Student: The target is the Macrodomain Ter protein: MIQYQQTEVNMKDEKIISFDEYLNEGWFERQWSRYKAGEDARSIKKLAKMHTKLLHIEQKAKQNKYRYEAVRFNYEHIKMNVLDAKKLINKLRYKKGISQELVQAMDKLDIELDRLNDFAVEGLHELMIQHKL
The starting binder is a nanobody: QVQLVESGGGLVQAGGSLRLSCAASGLDFGLYSMGWFRQAPGKEREFVAAINERGSTNYADSVKGRFTISRDNSKNTQYLQMNSLKPEDTAVYYCAAGLSNKVTREEYYDYWGQGTQVTVSS

Co-folded model of the target and the binder:
Amino acid sequence: MIQYQQTEVNMKDEKIISFDEYLNEGWFERQWSRYKAGEDARSIKKLAKMHTKLLHIEQKAKQNKYRYEAVRFNYEHIKMNVLDAKKLINKLRYKKGISQELVQAMDKLDIELDRLNDFAVEGLHELMIQHKL
Amino acid sequence: QVQLVESGGGLVQAGGSLRLSCAASGLDFGLYSMGWFRQAPGKEREFVAAINERGSTNYADSVKGRFTISRDNSKNTQYLQMNSLKPEDTAVYYCAAGLSNKVTREEYYDYWGQGTQVTVSS
């Protein structure tokens, strides 16, 4: 039934799970079927795609540390996509009939978006120090 | 185009009160943590107070119990109520906005106002 890409596992701290993987864990199956066919399902799939895209940009930023402009672009790109994802979460949170379990799932995604934003902010700050003006 | 505009600064005697306002435009205000920083002449800018998107507050130790931060999302405005003012509170006060819950560090704020002067005479 469920397929998902395995995310990079951090053996020291916590497993990073994409929003798509979180939605497809077994305890959500009853709630997820409610949303599969509607406009809410399209918006939720969009959030999952946005999170997966953010994880890919994060990986690129980690891999290409030596080219100032490329690394700076990846950090700025993360910040833009985090803002867009937070706007969509906020829109979905106020829809009538939204389940409390979906709200809780979006709250967990919001925490992950904060981590990604902090990663980008710290990266941009480090780049500014290295190129001191 | 994001703008943060501070108002409410001025001259006040020690023990007095002031209320600072920060009006924001060009951003989705309810998504942002809002903060106040201040800079006295010859000193580095320091954290004063912050209120995150859910209304949780944070204060520098030097202002706890005297200052109260609040926000009104319907007006895209945050406020800093400053009571029991001391000469040491004299500074330019800056409004800031950011998406991070690391609200005491200035590098986590994306947008800044131009500042409003607060002068507390003894």
Where do they meet?

Tutor: On a helical surface of the target, with K79, L83, K86, K87 and N90 along one stretch and D114, N117, D118, V121, E122 and H125 along another. Numbering runs sequentially along each chain, without an antibody scheme. The structures and binding outcomes are predictions, with no experimental data behind them. Each candidate is compared with the parent, the best design so far.

Student: Take L31I and S100I. The binder's L31, in CDR1, rests against target K86, K87 and N90, while S100, in CDR3, hydrogen-bonds to target D118. Is this candidate predicted to bind less well than the parent?

Tutor: Yes, far less well, with no reliable pose. Isoleucine branches closer to the backbone than leucine and lacks serine's hydroxyl, so either change could be responsible.

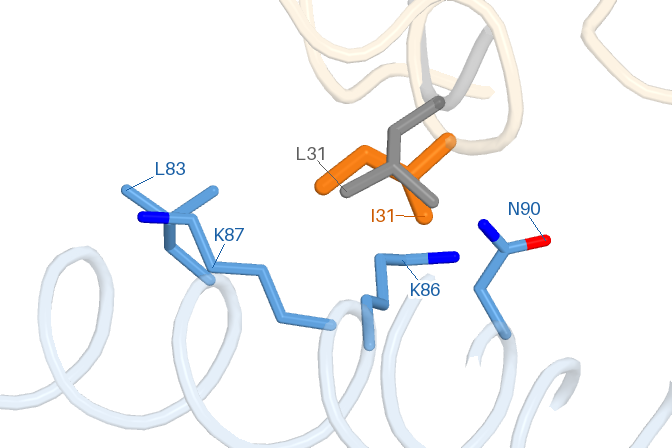
L31I beside target L83, K86, K87 and N90, with the old side chain gray, the new one orange and target residues blue. Here and below, any dashes link polar atoms that lie close in one sampled model; the discussion ignores those that don't recur across predictions.

Student: Binder Y32 grazes target L83, and K102 lies against target D118, forming salt bridges with it and E122. Would Y32L with K102A bind better or worse?

Tutor: Much worse in the prediction, which finds no convincing complex. Alanine cannot pair with those acids, a likely cost, though Y32L may contribute.

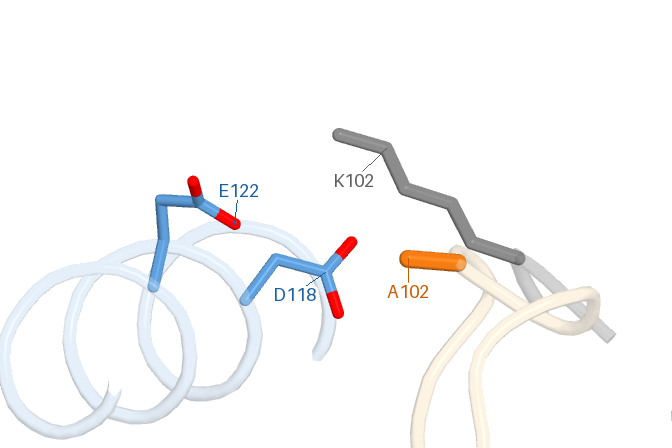
K102A near target D118 and E122.

Student: Binder D28 packs and pairs with target K87. R54 pairs with target D107 but sits near the like-charged R93. True or false: D28I with R54K would cost binding.

Tutor: False; predicted binding is about the same. The pose shifts, however, with I28 against target E76 and M80, and K54 skimming L83. New contacts may offset the lost salt bridges. The parent stays.

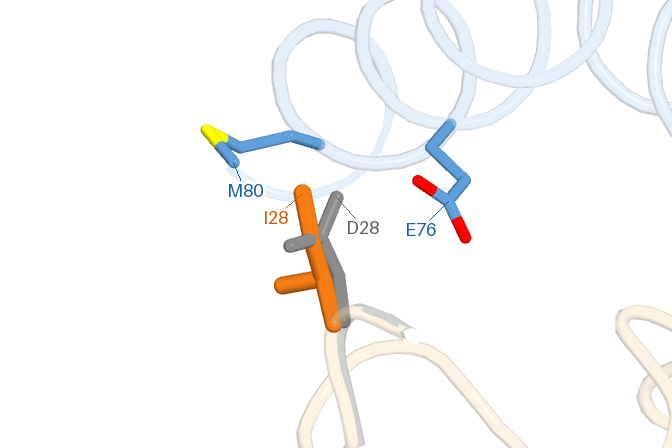
D28I with target E76 and M80, the old binder laid onto the new pose.

Student: Next come L31V, Y32V and D110N. Binder L31 and Y32 meet the target's L83 to N90 stretch, and binder D110 pairs with target K79. Is binding expected to weaken?

Tutor: Yes, greatly, and the placement becomes uncertain. Smaller side chains may leave gaps, and asparagine gives up the charge facing K79; these effects cannot be separated.

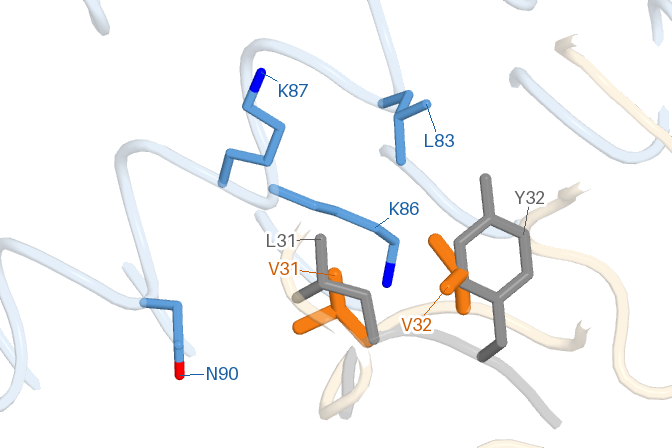
L31V and Y32V near target L83, K86, K87 and N90.

Student: Binder L99 rests on target L83. Y108 covers target D118, V121 and E122, hydrogen-bonding to E122. Better or worse with L99E and Y108K?

Tutor: Far worse, as modelled, without a dependable pose. Both changes put charges against hydrophobic target residues, which probably outweighs any attraction between lysine and the nearby acids.

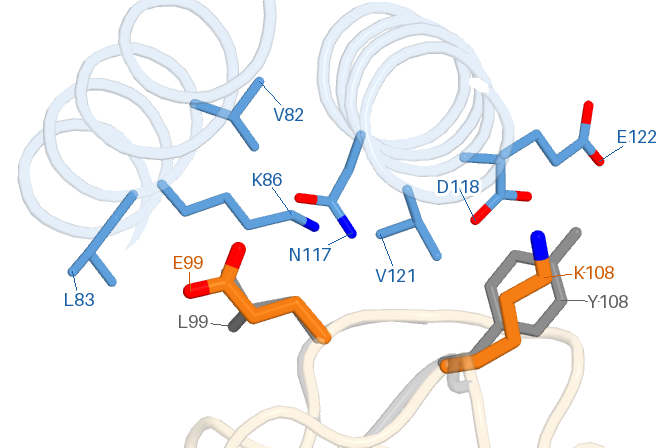
L99E and Y108K laid onto the earlier design's pose, with target V82, L83, K86, N117, D118, V121 and E122.

Student: D28F, S100L and Y108R replace the binder's partners for target K87, D118 and the V121–E122 patch. True or false: binding would suffer.

Tutor: True, predicted binding drops steeply, and no clear pose emerges. Losing the serine hydroxyl or the tyrosine ring could explain it, as could the bulk at 28.

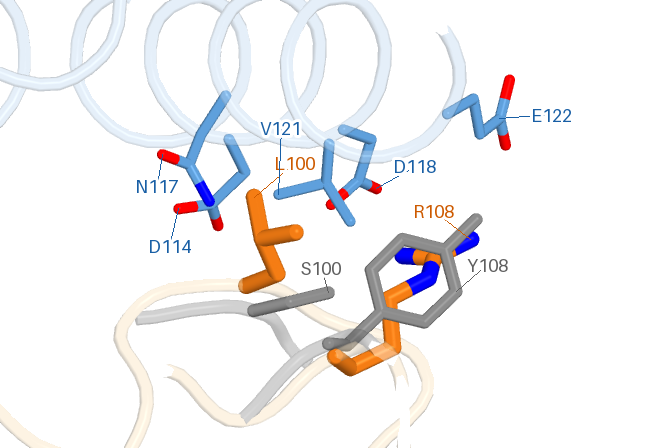
Y108R and S100L laid onto the earlier design's pose, with target D114, N117, D118, V121 and E122.

Student: What about D28E and E53Q? Binder D28 pairs with target K87, and E53, in CDR2, sits near another acid, target D110. Does predicted binding fall?

Tutor: No, it improves. E28 hydrogen-bonds to target N90, and Q53 makes no lasting contact. Relief of charge repulsion may help, as may glutamate's longer reach. Both changes enter the parent.

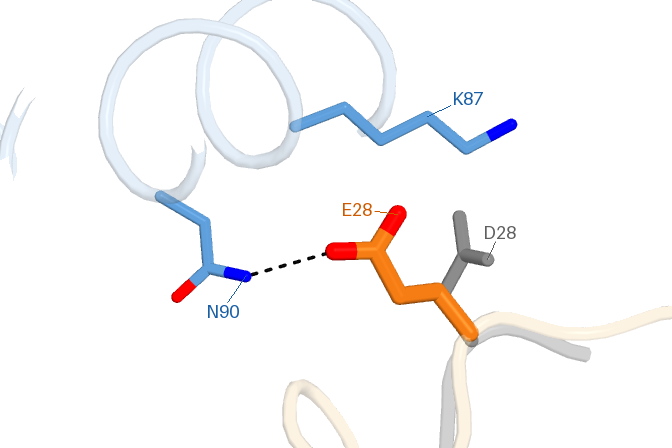
D28E beside target K87 and N90.

Student: Binder N52 has no stable contact, and N101 now only brushes target D114. Would N52T with N101L be better or worse?

Tutor: Better, by prediction, and both carry forward. T52 still has no stable partner and L101 only brushes D114, so the contacts don't explain the gain.

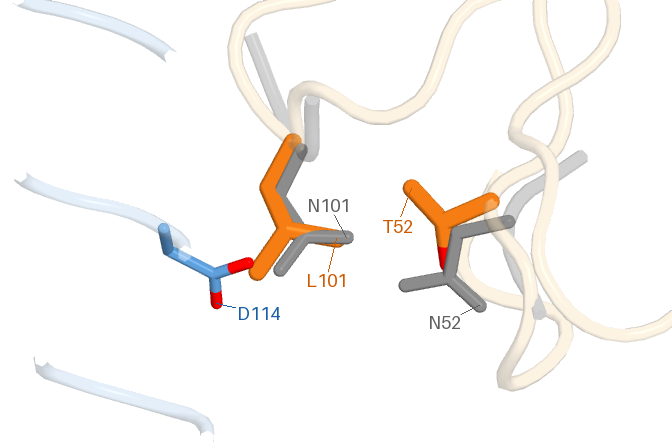
N101L and N52T, with target D114.

Student: Consider E28T, S33G and L101S. Binder E28 hydrogen-bonds to target N90, S33 has no regular partner, and L101 skims target D114. True or false: these cost binding.

Tutor: True, modelled binding declines. T28 merely grazes N90, G33 stays uninvolved, and S101 lightly touches target D118. Binder K102 also loses its salt bridge to target E122, so the cost may be partly indirect.

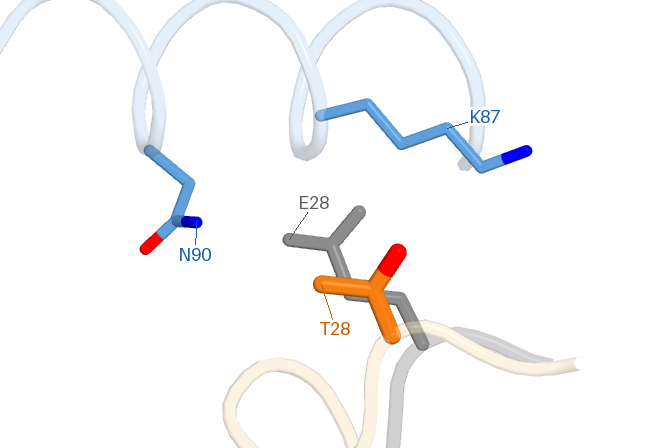
E28T near target K87 and N90.

Student: Binder Y108 lies on target V121 and hydrogen-bonds to E122, while binder D110 pairs with target K79. Do Y108N and D110N bind less well?

Tutor: Yes, far less well in the prediction, with no trustworthy pose. Asparagine can hydrogen-bond, but apparently cannot replace the ring, the charge, or both.

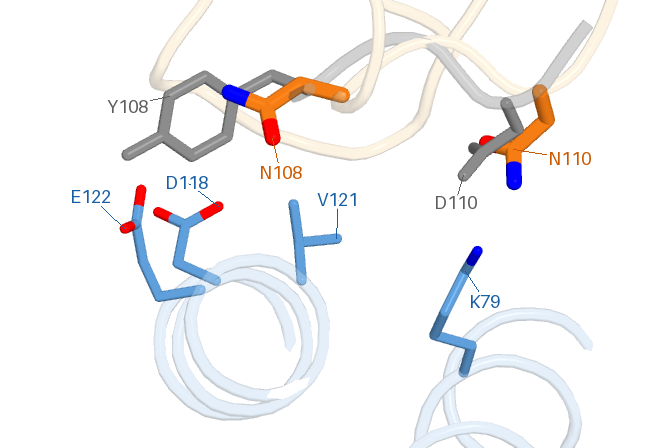
Y108N and D110N with target K79, D118, V121 and E122.

Student: Now E28S, R54N and E107F. Binder E28 bonds to target N90, R54 just reaches target D110, and E107 lies against target V121 and H125. Better or worse?

Tutor: Better, as computed, and this becomes the parent. F107 nestles against V121, E122 and H125, S28 grazes target K87, and N54 has no persistent contact. A ring plausibly suits valine and histidine better than an acid next to E122, though the credit is shared among the changes.

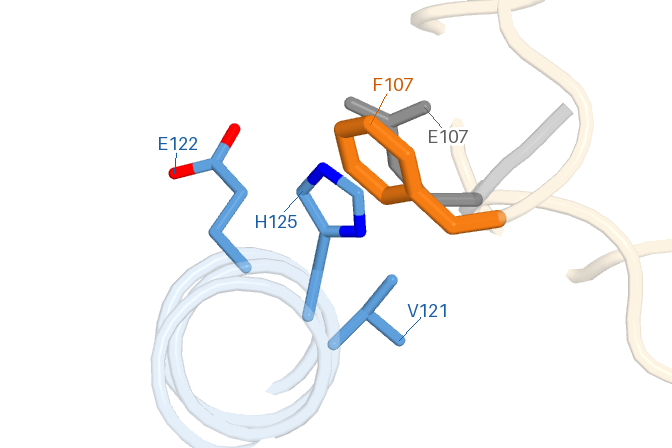
E107F against target V121, E122 and H125.

Student: L99P and Y108R alter the binder residues resting on target L83 and on V121 and E122. True or false: binding is lost.

Tutor: True, the predicted loss is large and the pose unresolved. Proline may distort CDR3, and arginine may cover V121 poorly.

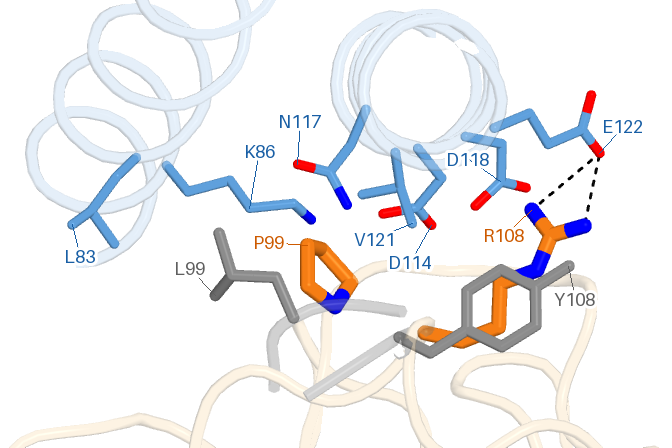
Y108R and L99P with target L83, K86, D114, N117, D118, V121 and E122.

Student: Binder L31 sits against target K86, K87 and N90, and F107 against V121, E122 and H125. Do L31A and F107W weaken predicted binding?

Tutor: Yes, sharply, leaving no credible pose. Alanine probably cannot reach the lysines' hydrocarbon stems as leucine does, and tryptophan may be too large.

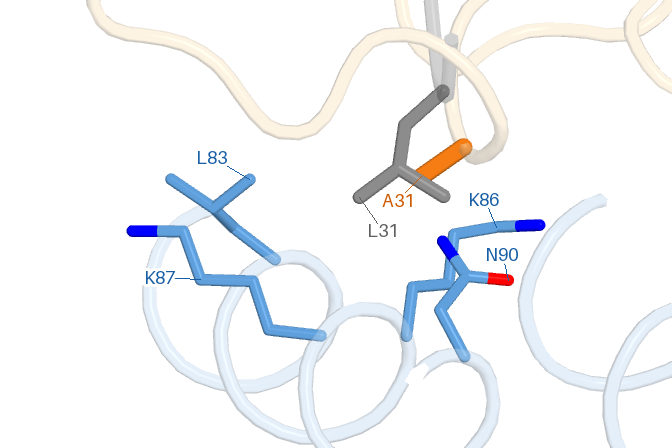
L31A near target L83, K86, K87 and N90.

Student: S100T and F107E change the binder's hydrogen-bond donor to target D118 and its ring beside target H125. Better or worse?

Tutor: Far worse, computationally, with no settled placement. Earlier parents hold their pose with E107, so threonine's extra methyl may be a problem despite the retained hydroxyl.

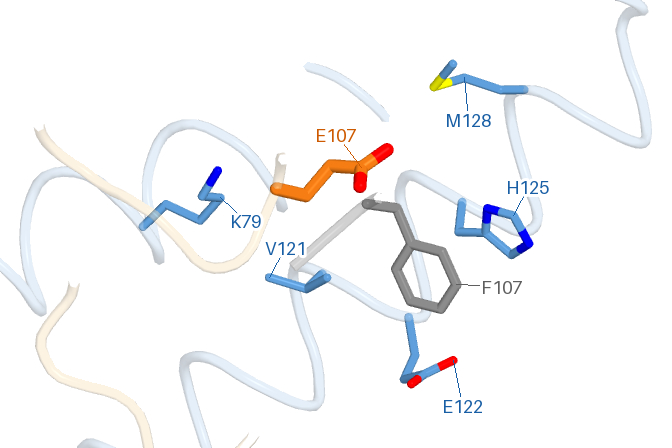
F107E with target K79, V121, E122, H125 and M128.

Student: S100Y and F107Y put tyrosines at those same binder positions, facing target D118 and the V121–H125 patch. True or false: binding would drop.

Tutor: True, predicted binding falls a long way, and the pose is unreliable. Tyrosine is probably too bulky for serine's place, which obscures the effect of F107Y.

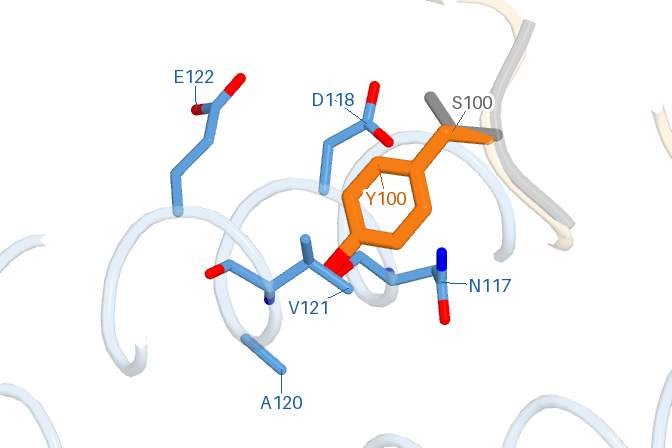
S100Y laid onto the earlier design's pose, with target N117, D118, A120, V121 and E122.

Student: Binder Y32 now rests on target L83, and L101 skims target D114. Do Y32W and L101K bind less well?

Tutor: No, about equally well in the model, and the parent stays. W32 keeps the L83 contact. K101 gains a salt bridge to D114 but approaches the target's positive K86, which may cancel the benefit.

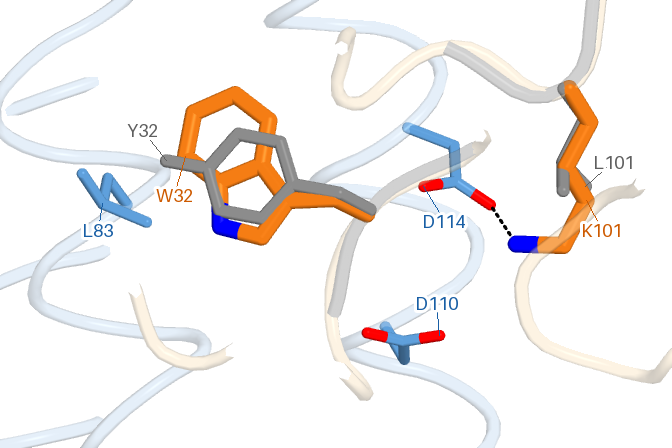
L101K and Y32W with target L83, D110 and D114.

Student: Take S28T, L101S and F107E. Binder S28 and L101 lightly touch target K87 and D114 respectively, while F107 covers V121, E122 and H125. Better or worse?

Tutor: Much worse, by prediction. T28 grazes K87 and N90, S101 has no steady partner, and E107 keeps V121 and H125 but loses E122. That fits a preference for phenylalanine, although T28 and S101 also occur together in an earlier weaker candidate.

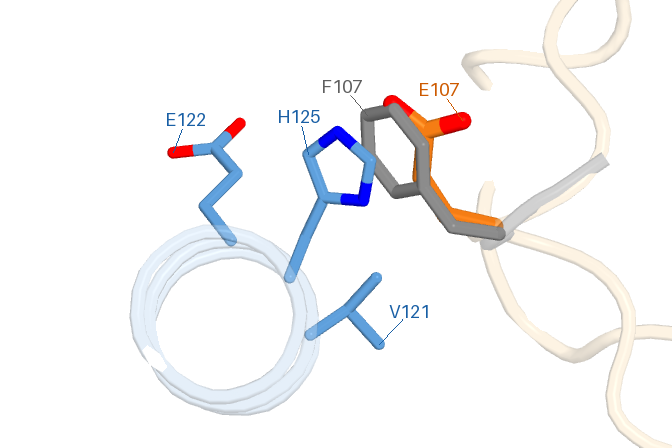
F107E beside target V121, E122 and H125.

Student: Binder L101 brushes target D114, and R105 brushes target H125. True or false: L101D with R105G costs binding.

Tutor: True, the expected loss is large, with no well-defined complex. Aspartate may be repelled by target D114 and D118, and glycine may loosen the loop.

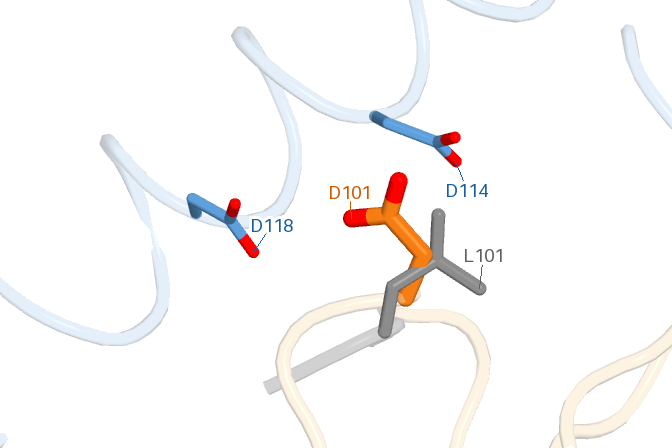
L101D near target D114 and D118.

Student: Which design comes out best overall?

Tutor: The one carrying D28S, N52T, E53Q, R54N, N101L and E107F. It has a confidently modelled interface and is predicted to bind far better than the start.
Its sequence is: QVQLVESGGGLVQAGGSLRLSCAASGLSFGLYSMGWFRQAPGKEREFVAAITQNGSTNYADSVKGRFTISRDNSKNTQYLQMNSLKPEDTAVYYCAAGLSLKVTREFYYDYWGQGTQVTVSS

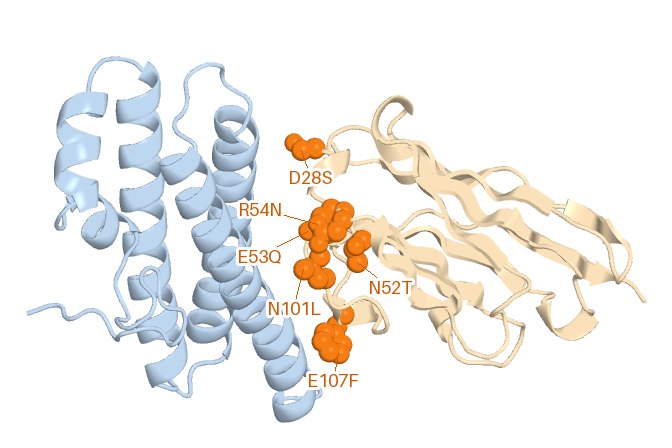
The final complex, with the target pale blue, the binder pale orange and side chains that differ from the start as orange spheres.

Student: So what does this target want from a binder?

Tutor: The predictions favor hydrophobic packing combined with matched charges, though every candidate combines changes, so individual preferences are inferences. Binder L31 lies against target K86, K87 and N90, while L99 and an aromatic at 32 cover target L83. F107 and Y108 cover target V121 and E122, with F107 reaching H125 and Y108 adding a hydrogen bond. The polar anchors are a small serine at 100 for target D118, lysine at 102 for D118 and E122, and aspartate at 110 for target K79.

Binder positions 28, 52 to 54 and 101 allow more variety. The predictions argue against shrinking or reshaping L31, enlarging S100, replacing L99 or Y108, removing the charges at 102 and 110, and placing acids beside the target's acidic stretch.